# Reshaping an antibody against an HPr domain

The surface this antibody covers centres on a largely hydrophobic helix, bordered by a strand and loops that offer acidic side chains and exposed backbone. It belongs to an HPr domain-containing protein from Eubacteriales, and the binder is an Fv made of VH and VL chains. All structures and binding effects described here are computed, not measured.

Target sequence: MYSTTIYIPDLATAKRFVEVAEKYPDITMSIKSDNLEIDPHSIMGVLSLDLNKRLTLETSDMVTDEFKKDLTPFMADPEA

Starting design: VH: EVQLVESGGGLVQPGGSLRLSCAASGFTSSNNSFHWVRQAPGKGLEWVAYINAGLSLTDYADSVKGRFTISADTSKNTAYLQMNSLRAEDTAVYYCSRVGLGRGGSIGFAYWGQGTLVTVSS VL: DIQMTQSPSSLSASVGDRVTITCRASQAIRTKLAWYQQKPGKAPKLLIYAASNLQSGVPSRFSGSGSGTDFTLTISSLQPEDFATYYCQSESYWGTFGQGTKVEIK

Numbering is sequential along each chain. Binder residues carry a VH or VL label, and unlabelled residues belong to the target.

## 1. VH Y50G and VH G105W

Q: What happens when one aromatic ring is removed and another added?

A: The pair is predicted to destabilize the complex severely. In the starting design, VH Tyr50 lies against Leu47 and hydrogen-bonds to its backbone, while VH Gly105 pairs backbone to backbone with Glu37. The variant cannot be placed reliably, so a cavity at one site and crowding at the other are only possible explanations.

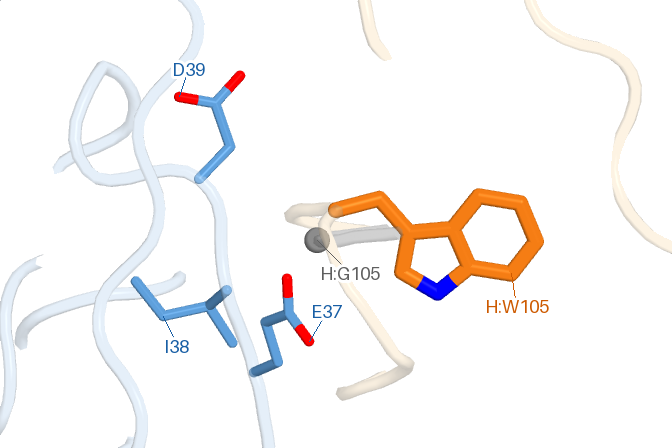
VH G105W beside target Glu37, Ile38 and Asp39, with the old residue gray, the new one orange and the target blue. In every panel, a dashed line is a polar contact in that particular model; the text follows the consensus of the predictions, so the two can differ.

## 2. VH D59A and VL S92T

Q: How does the starting design respond to losing a charge and gaining a methyl group?

A: The calculation disfavors this variant. VH Asp59 contacts Leu11 and forms a salt bridge with Lys15, which alanine cannot make. VL Ser92 only grazes Glu22, His41 and Ile43. The missing charge is a reasonable suspect, though no dependable structure supports that reading.

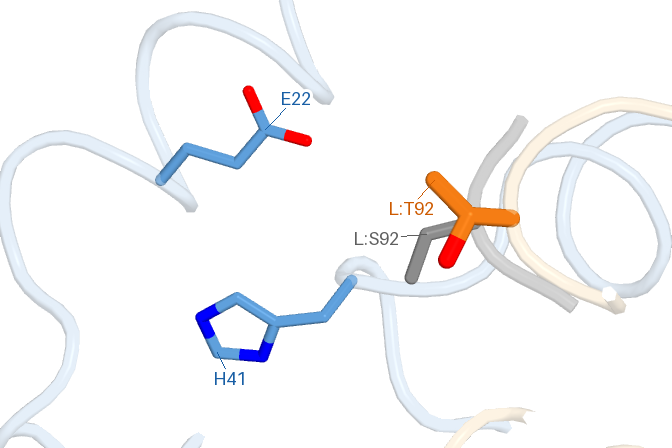
VL S92T near target Glu22 and His41.

## 3. VH G105Y and VH F109V

Q: What comes of redistributing bulk within CDR-H3?

A: By the model, binding becomes less likely, and the arrangement of the complex is uncertain. Tyrosine might disturb the backbone bond between VH Gly105 and Glu37, while valine might fall short of Met44, which VH Phe109 reaches.

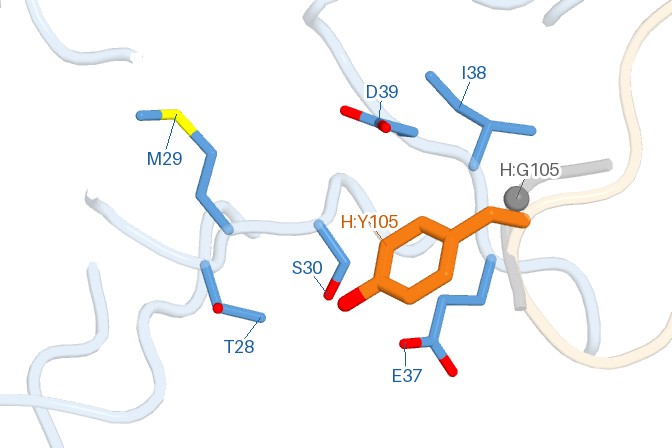
VH G105Y with target Thr28 to Ser30 and Glu37 to Asp39.

## 4. VH Y50E and VH L57R

Q: How do two new charges fare in CDR-H2?

A: They are strongly disfavored by the calculation, leaving the starting design as the running best. VH Tyr50 covers Leu47, and VH Leu57 rests against Asp10 and Leu11. The new contacts are unresolved, but charged groups are costly to bury and probably suit these target leucines poorly.

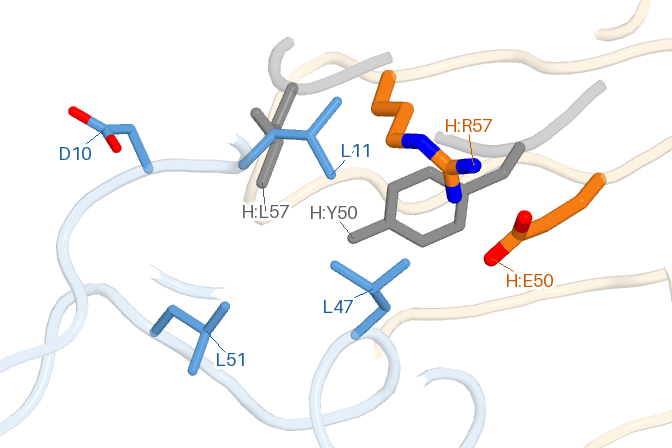
VH Y50E and VH L57R with target Asp10, Leu11, Leu47 and Leu51.

## 5. VH L55Q and VL S92T

Q: What does an amide in CDR-H2 do alongside threonine in CDR-L3?

A: The combination is predicted to stabilize the complex and becomes the running best. VH Gln55 keeps leucine's contacts with Leu51 and Asn52 and adds a hydrogen bond to the Leu51 backbone. VL Thr92 merely brushes Ser42 and Ile43, while nearby VL Trp94 gains contact with Met44. An amide suits exposed loop backbone, but either substitution could contribute, and both carry forward.

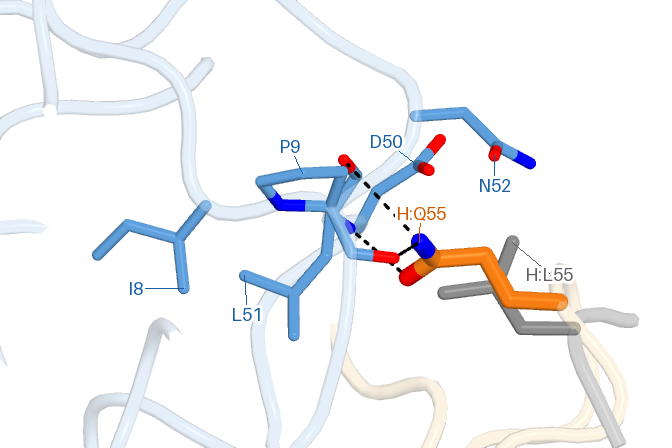
VH L55Q among target Ile8, Pro9, Asp50, Leu51 and Asn52.

## 6. VH G108Y and VL Y93G

Q: What if CDR-H3 gains a tyrosine while CDR-L3 gives one up?

A: This variant is less likely to bind than the new running best, by the model. VH Gly108 has little contact with Met44, whereas VL Tyr93 leans on Lys15 and Ile43. Removing that ring plausibly costs useful packing, although the variant yields no trustworthy structure.

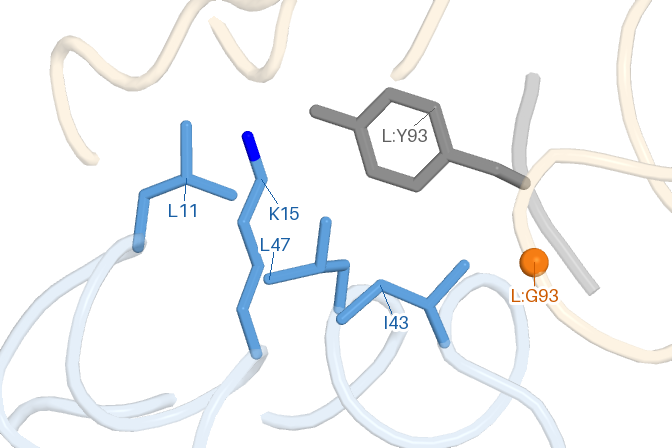
VL Y93G with target Leu11, Lys15, Ile43 and Leu47.

## 7. VH D59L and VH G102V

Q: What is the effect of two more hydrophobic side chains?

A: Together they are predicted to destabilize the complex. In the running best, VH Asp59 only skims Leu11 and no longer shows its salt bridge, while VH Gly102 lightly meets Glu37 and Ile38. These sparse contacts do not explain the result, and the new ones cannot be assigned.

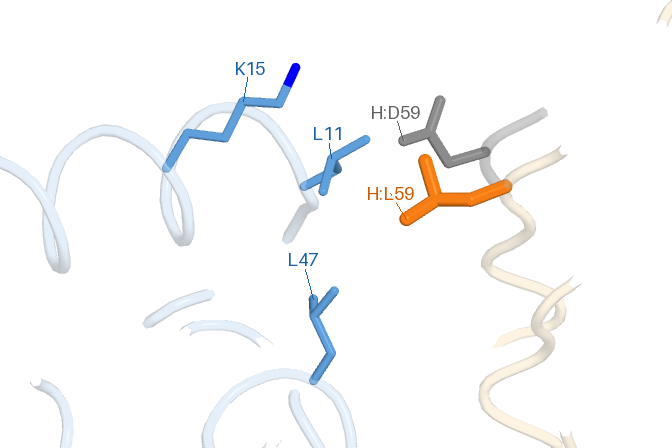
VH D59L near target Leu11, Lys15 and Leu47.

## 8. VH V99I and VL W94Y

Q: How do two conservative substitutions compare with the running best?

A: The calculation disfavors them. VH Val99 sits against Met44, and VL Trp94 spans Met44 and Leu47. With no reliable placement for the variant, one can only infer that this hydrophobic patch is sensitive to shape as well as chemical class.

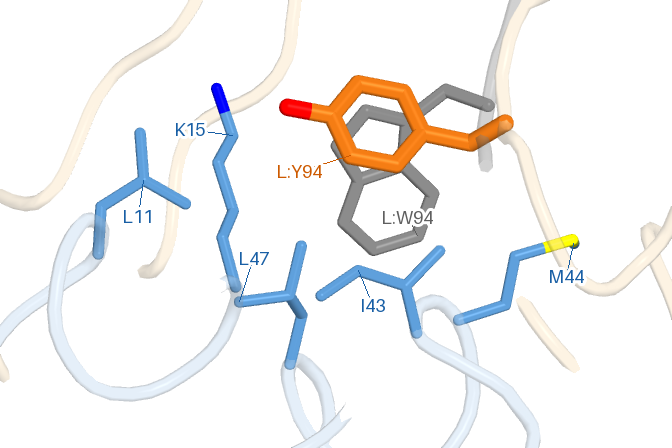
VL W94Y with target Leu11, Lys15, Ile43, Met44 and Leu47.

## 9. VH Q55L and VL R30G

Q: What follows from restoring leucine in CDR-H2 and removing an arginine from CDR-L1?

A: The model makes this variant less likely to bind. VH Leu55 touches Pro9, Leu51 and Asn52 but lacks glutamine's bond to the Leu51 backbone. VL Arg30 bonds to the Glu22 backbone and contacts Pro25 and His41, whereas glycine holds no lasting contact. Either loss could matter.

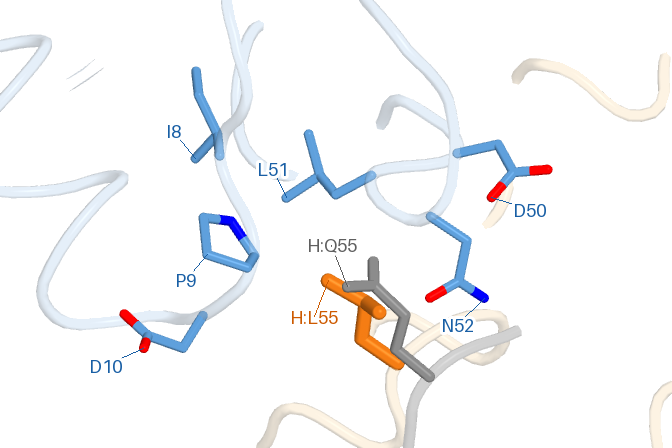
VH Q55L with target Ile8 to Asp10 and Asp50 to Asn52.

## 10. VH S33R and VL S90T

Q: What happens when two serines are enlarged?

A: A large destabilization is predicted. VH Ser33 hydrogen-bonds to Ser48, while VL Ser90 scarcely reaches Met44. The model settles on no convincing arrangement, but a long, charged arginine may be hard to accommodate so close to the helix.

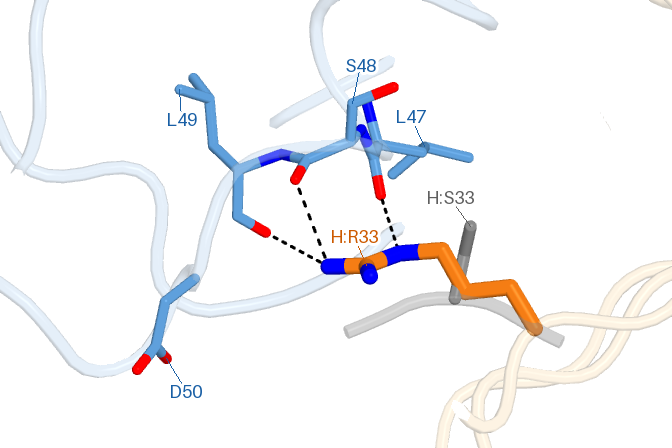
VH S33R beside target Leu47, Ser48, Leu49 and Asp50.

## 11. VH S33G and VH G54S

Q: What if serine and glycine trade places between CDR-H1 and CDR-H2?

A: The exchange is disfavored by the calculation, so variant 5 remains the running best. Glycine lacks the hydroxyl that VH Ser33 offers Ser48, and VH Gly54 makes only glancing contact with Asn52. Lost contact or altered loop flexibility could be responsible, though the variant's geometry is uncertain.

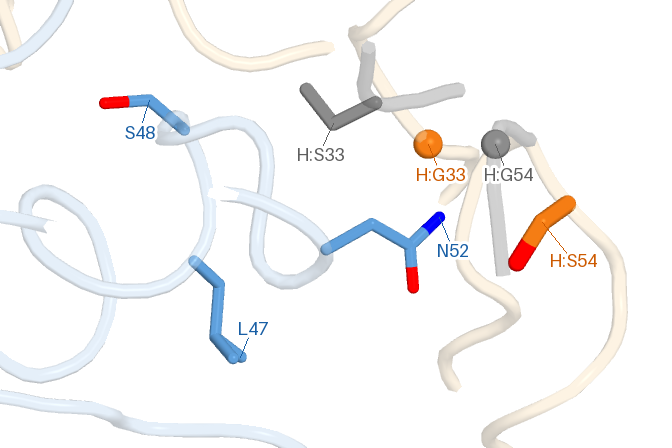
VH S33G and VH G54S with target Leu47, Ser48 and Asn52.

## 12. VH G108Y and VL K32R

Q: How does tyrosine in CDR-H3 combine with a change from lysine to arginine in CDR-L1?

A: The calculation favors the pair, and both substitutions join the running best. VL Arg32 keeps lysine's salt bridge with Asp39 and contact with His41, adding hydrogen bonds to His41 and the Pro25 backbone. Arginine's branched tip can serve several partners at once, which may explain the gain. VH Tyr108 has no persistent target contact, where glycine grazed Met44, but it could act indirectly.

The binder also shifts. VH His35 meets Met44, VH Gln55 bonds to the Leu49 backbone, and VH Asp59 recovers its salt bridge with Lys15. In exchange, VH Asn32 and VH Ser33 lose their hydrogen bonds to Ser48, and VH Asn32 leaves Asp50.

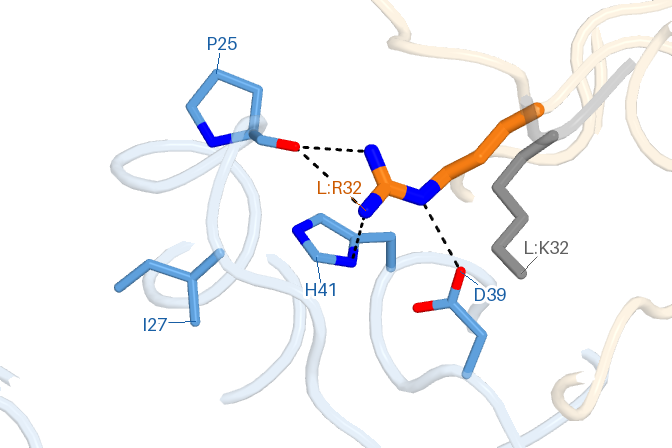
VL K32R with target Pro25, Ile27, Asp39 and His41, the old binder laid onto the new pose.

## 13. VH I107Y and VL R32Y

Q: What do tyrosines do in place of isoleucine and arginine?

A: By the model, they make binding far less likely. VH Tyr107 retains isoleucine's contacts with Ile38, Met44 and Gly45 but trades Ser42 for Ser48. VL Tyr32 hydrogen-bonds to Asp39 and still touches His41, yet gives up the salt bridge and the bonds to Pro25 and His41.

Elsewhere, VL Arg30 switches its hydrogen bond from Thr28 to His41, VH His35 leaves Met44, and VL Tyr93 leaves Val18. The thinner polar network and the extra bulk over the helix may both contribute.

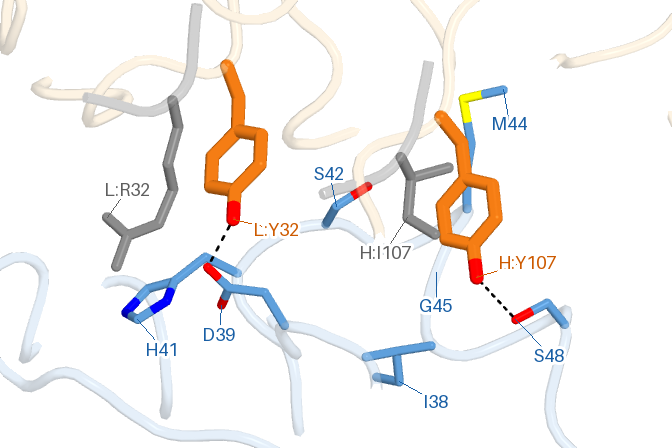
VH I107Y and VL R32Y with target Ile38, Asp39, His41, Ser42, Met44, Gly45 and Ser48.

## 14. VH S33I and VH I107V

Q: What results from adding an isoleucine in CDR-H1 and shortening one in CDR-H3?

A: These substitutions are predicted to stabilize the complex, and both carry forward. Since the shift, VH Ser33 has lacked a consistent partner, and isoleucine now reaches Ser48. VH Val107 lets go of Ile38 but stays against Ser42, Met44 and Gly45, while VH Gln55 gains contact with Asp50. VH Ile33 may fill space opened by the shift, though its effect is not isolated.

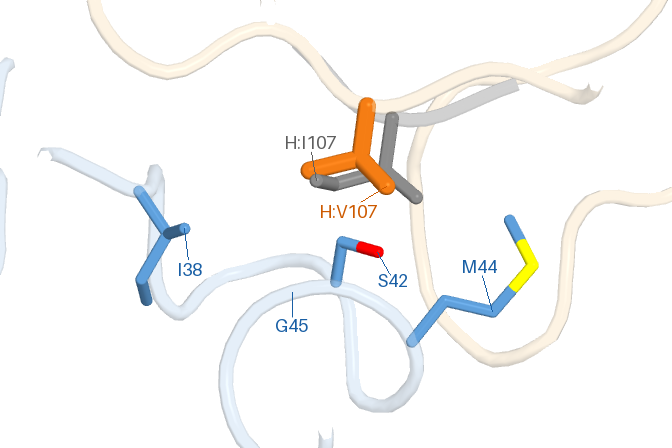
VH I107V with target Ile38, Ser42, Met44 and Gly45.

## 15. VH V99S and VL R30G

Q: How does the running best respond to smaller residues in CDR-H3 and CDR-L1?

A: The calculation strongly disfavors the change. VH Val99 only brushes Met44 and Ser48, but VL Arg30 lies along Pro25 and Asp26 and bonds to Thr28 and the Asp26 backbone. Neither replacement maintains contact with the target.

VH Tyr108 gains contacts with Ser42 and Met44, and VL Glu91 bonds to Ser42. That apparently cannot offset losses that also include the VH Tyr50 bond to Leu47, the VH Gly105 bond to Asp39 and the VH Leu101 contact with Ile38.

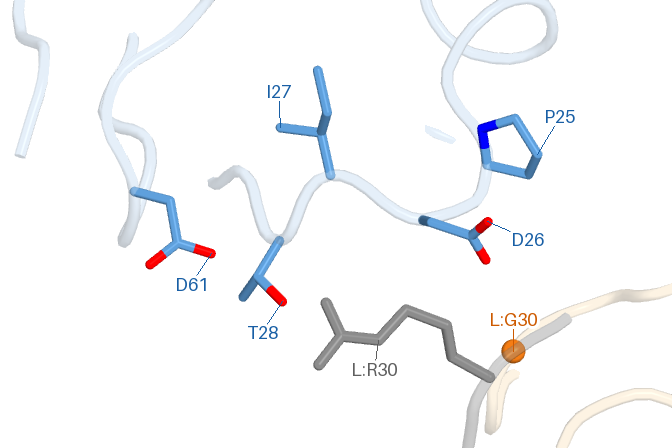
VL R30G near target Pro25 to Thr28 and Asp61.

## The resulting design

Variant 14 is the overall best, carrying VH S33I, L55Q, I107V and G108Y with VL K32R and S92T. The calculation strongly favors it over the start, with moderate confidence in the predicted interface.

Final design: VH: EVQLVESGGGLVQPGGSLRLSCAASGFTSSNNIFHWVRQAPGKGLEWVAYINAGQSLTDYADSVKGRFTISADTSKNTAYLQMNSLRAEDTAVYYCSRVGLGRGGSVYFAYWGQGTLVTVSS VL: DIQMTQSPSSLSASVGDRVTITCRASQAIRTRLAWYQQKPGKAPKLLIYAASNLQSGVPSRFSGSGSGTDFTLTISSLQPEDFATYYCQSETYWGTFGQGTKVEIK

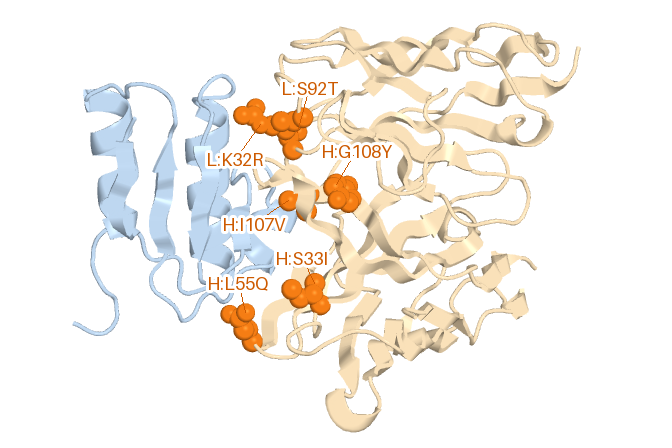
The final complex, with the target pale blue, the binder pale orange and side chains that differ from the start as orange spheres.

## What this target wants

The predictions favor close hydrophobic cover for the helix. VH His35, VH Val107, VH Phe109 and VL Trp94 surround Met44, aromatic VH Tyr50 and VL Trp94 cover Leu47, and branched VH Ile33 meets Ser48.

Around that core, they favor polar partners: VL Arg32 for Asp39 and His41, VL Arg30 for the loop from Pro25 to Thr28, VH Gln55 for the Leu49 and Leu51 backbone, and acidic VH Asp59 for Lys15. VH Gly105 and VL Tyr93 add backbone pairing.

Because substitutions come in pairs, individual preferences remain inferences. Still, the predictions argue against removing either CDR-L1 arginine, shrinking the aromatics over the helix, placing charge at VH 33 or VH 50, or putting a large ring at VH 105.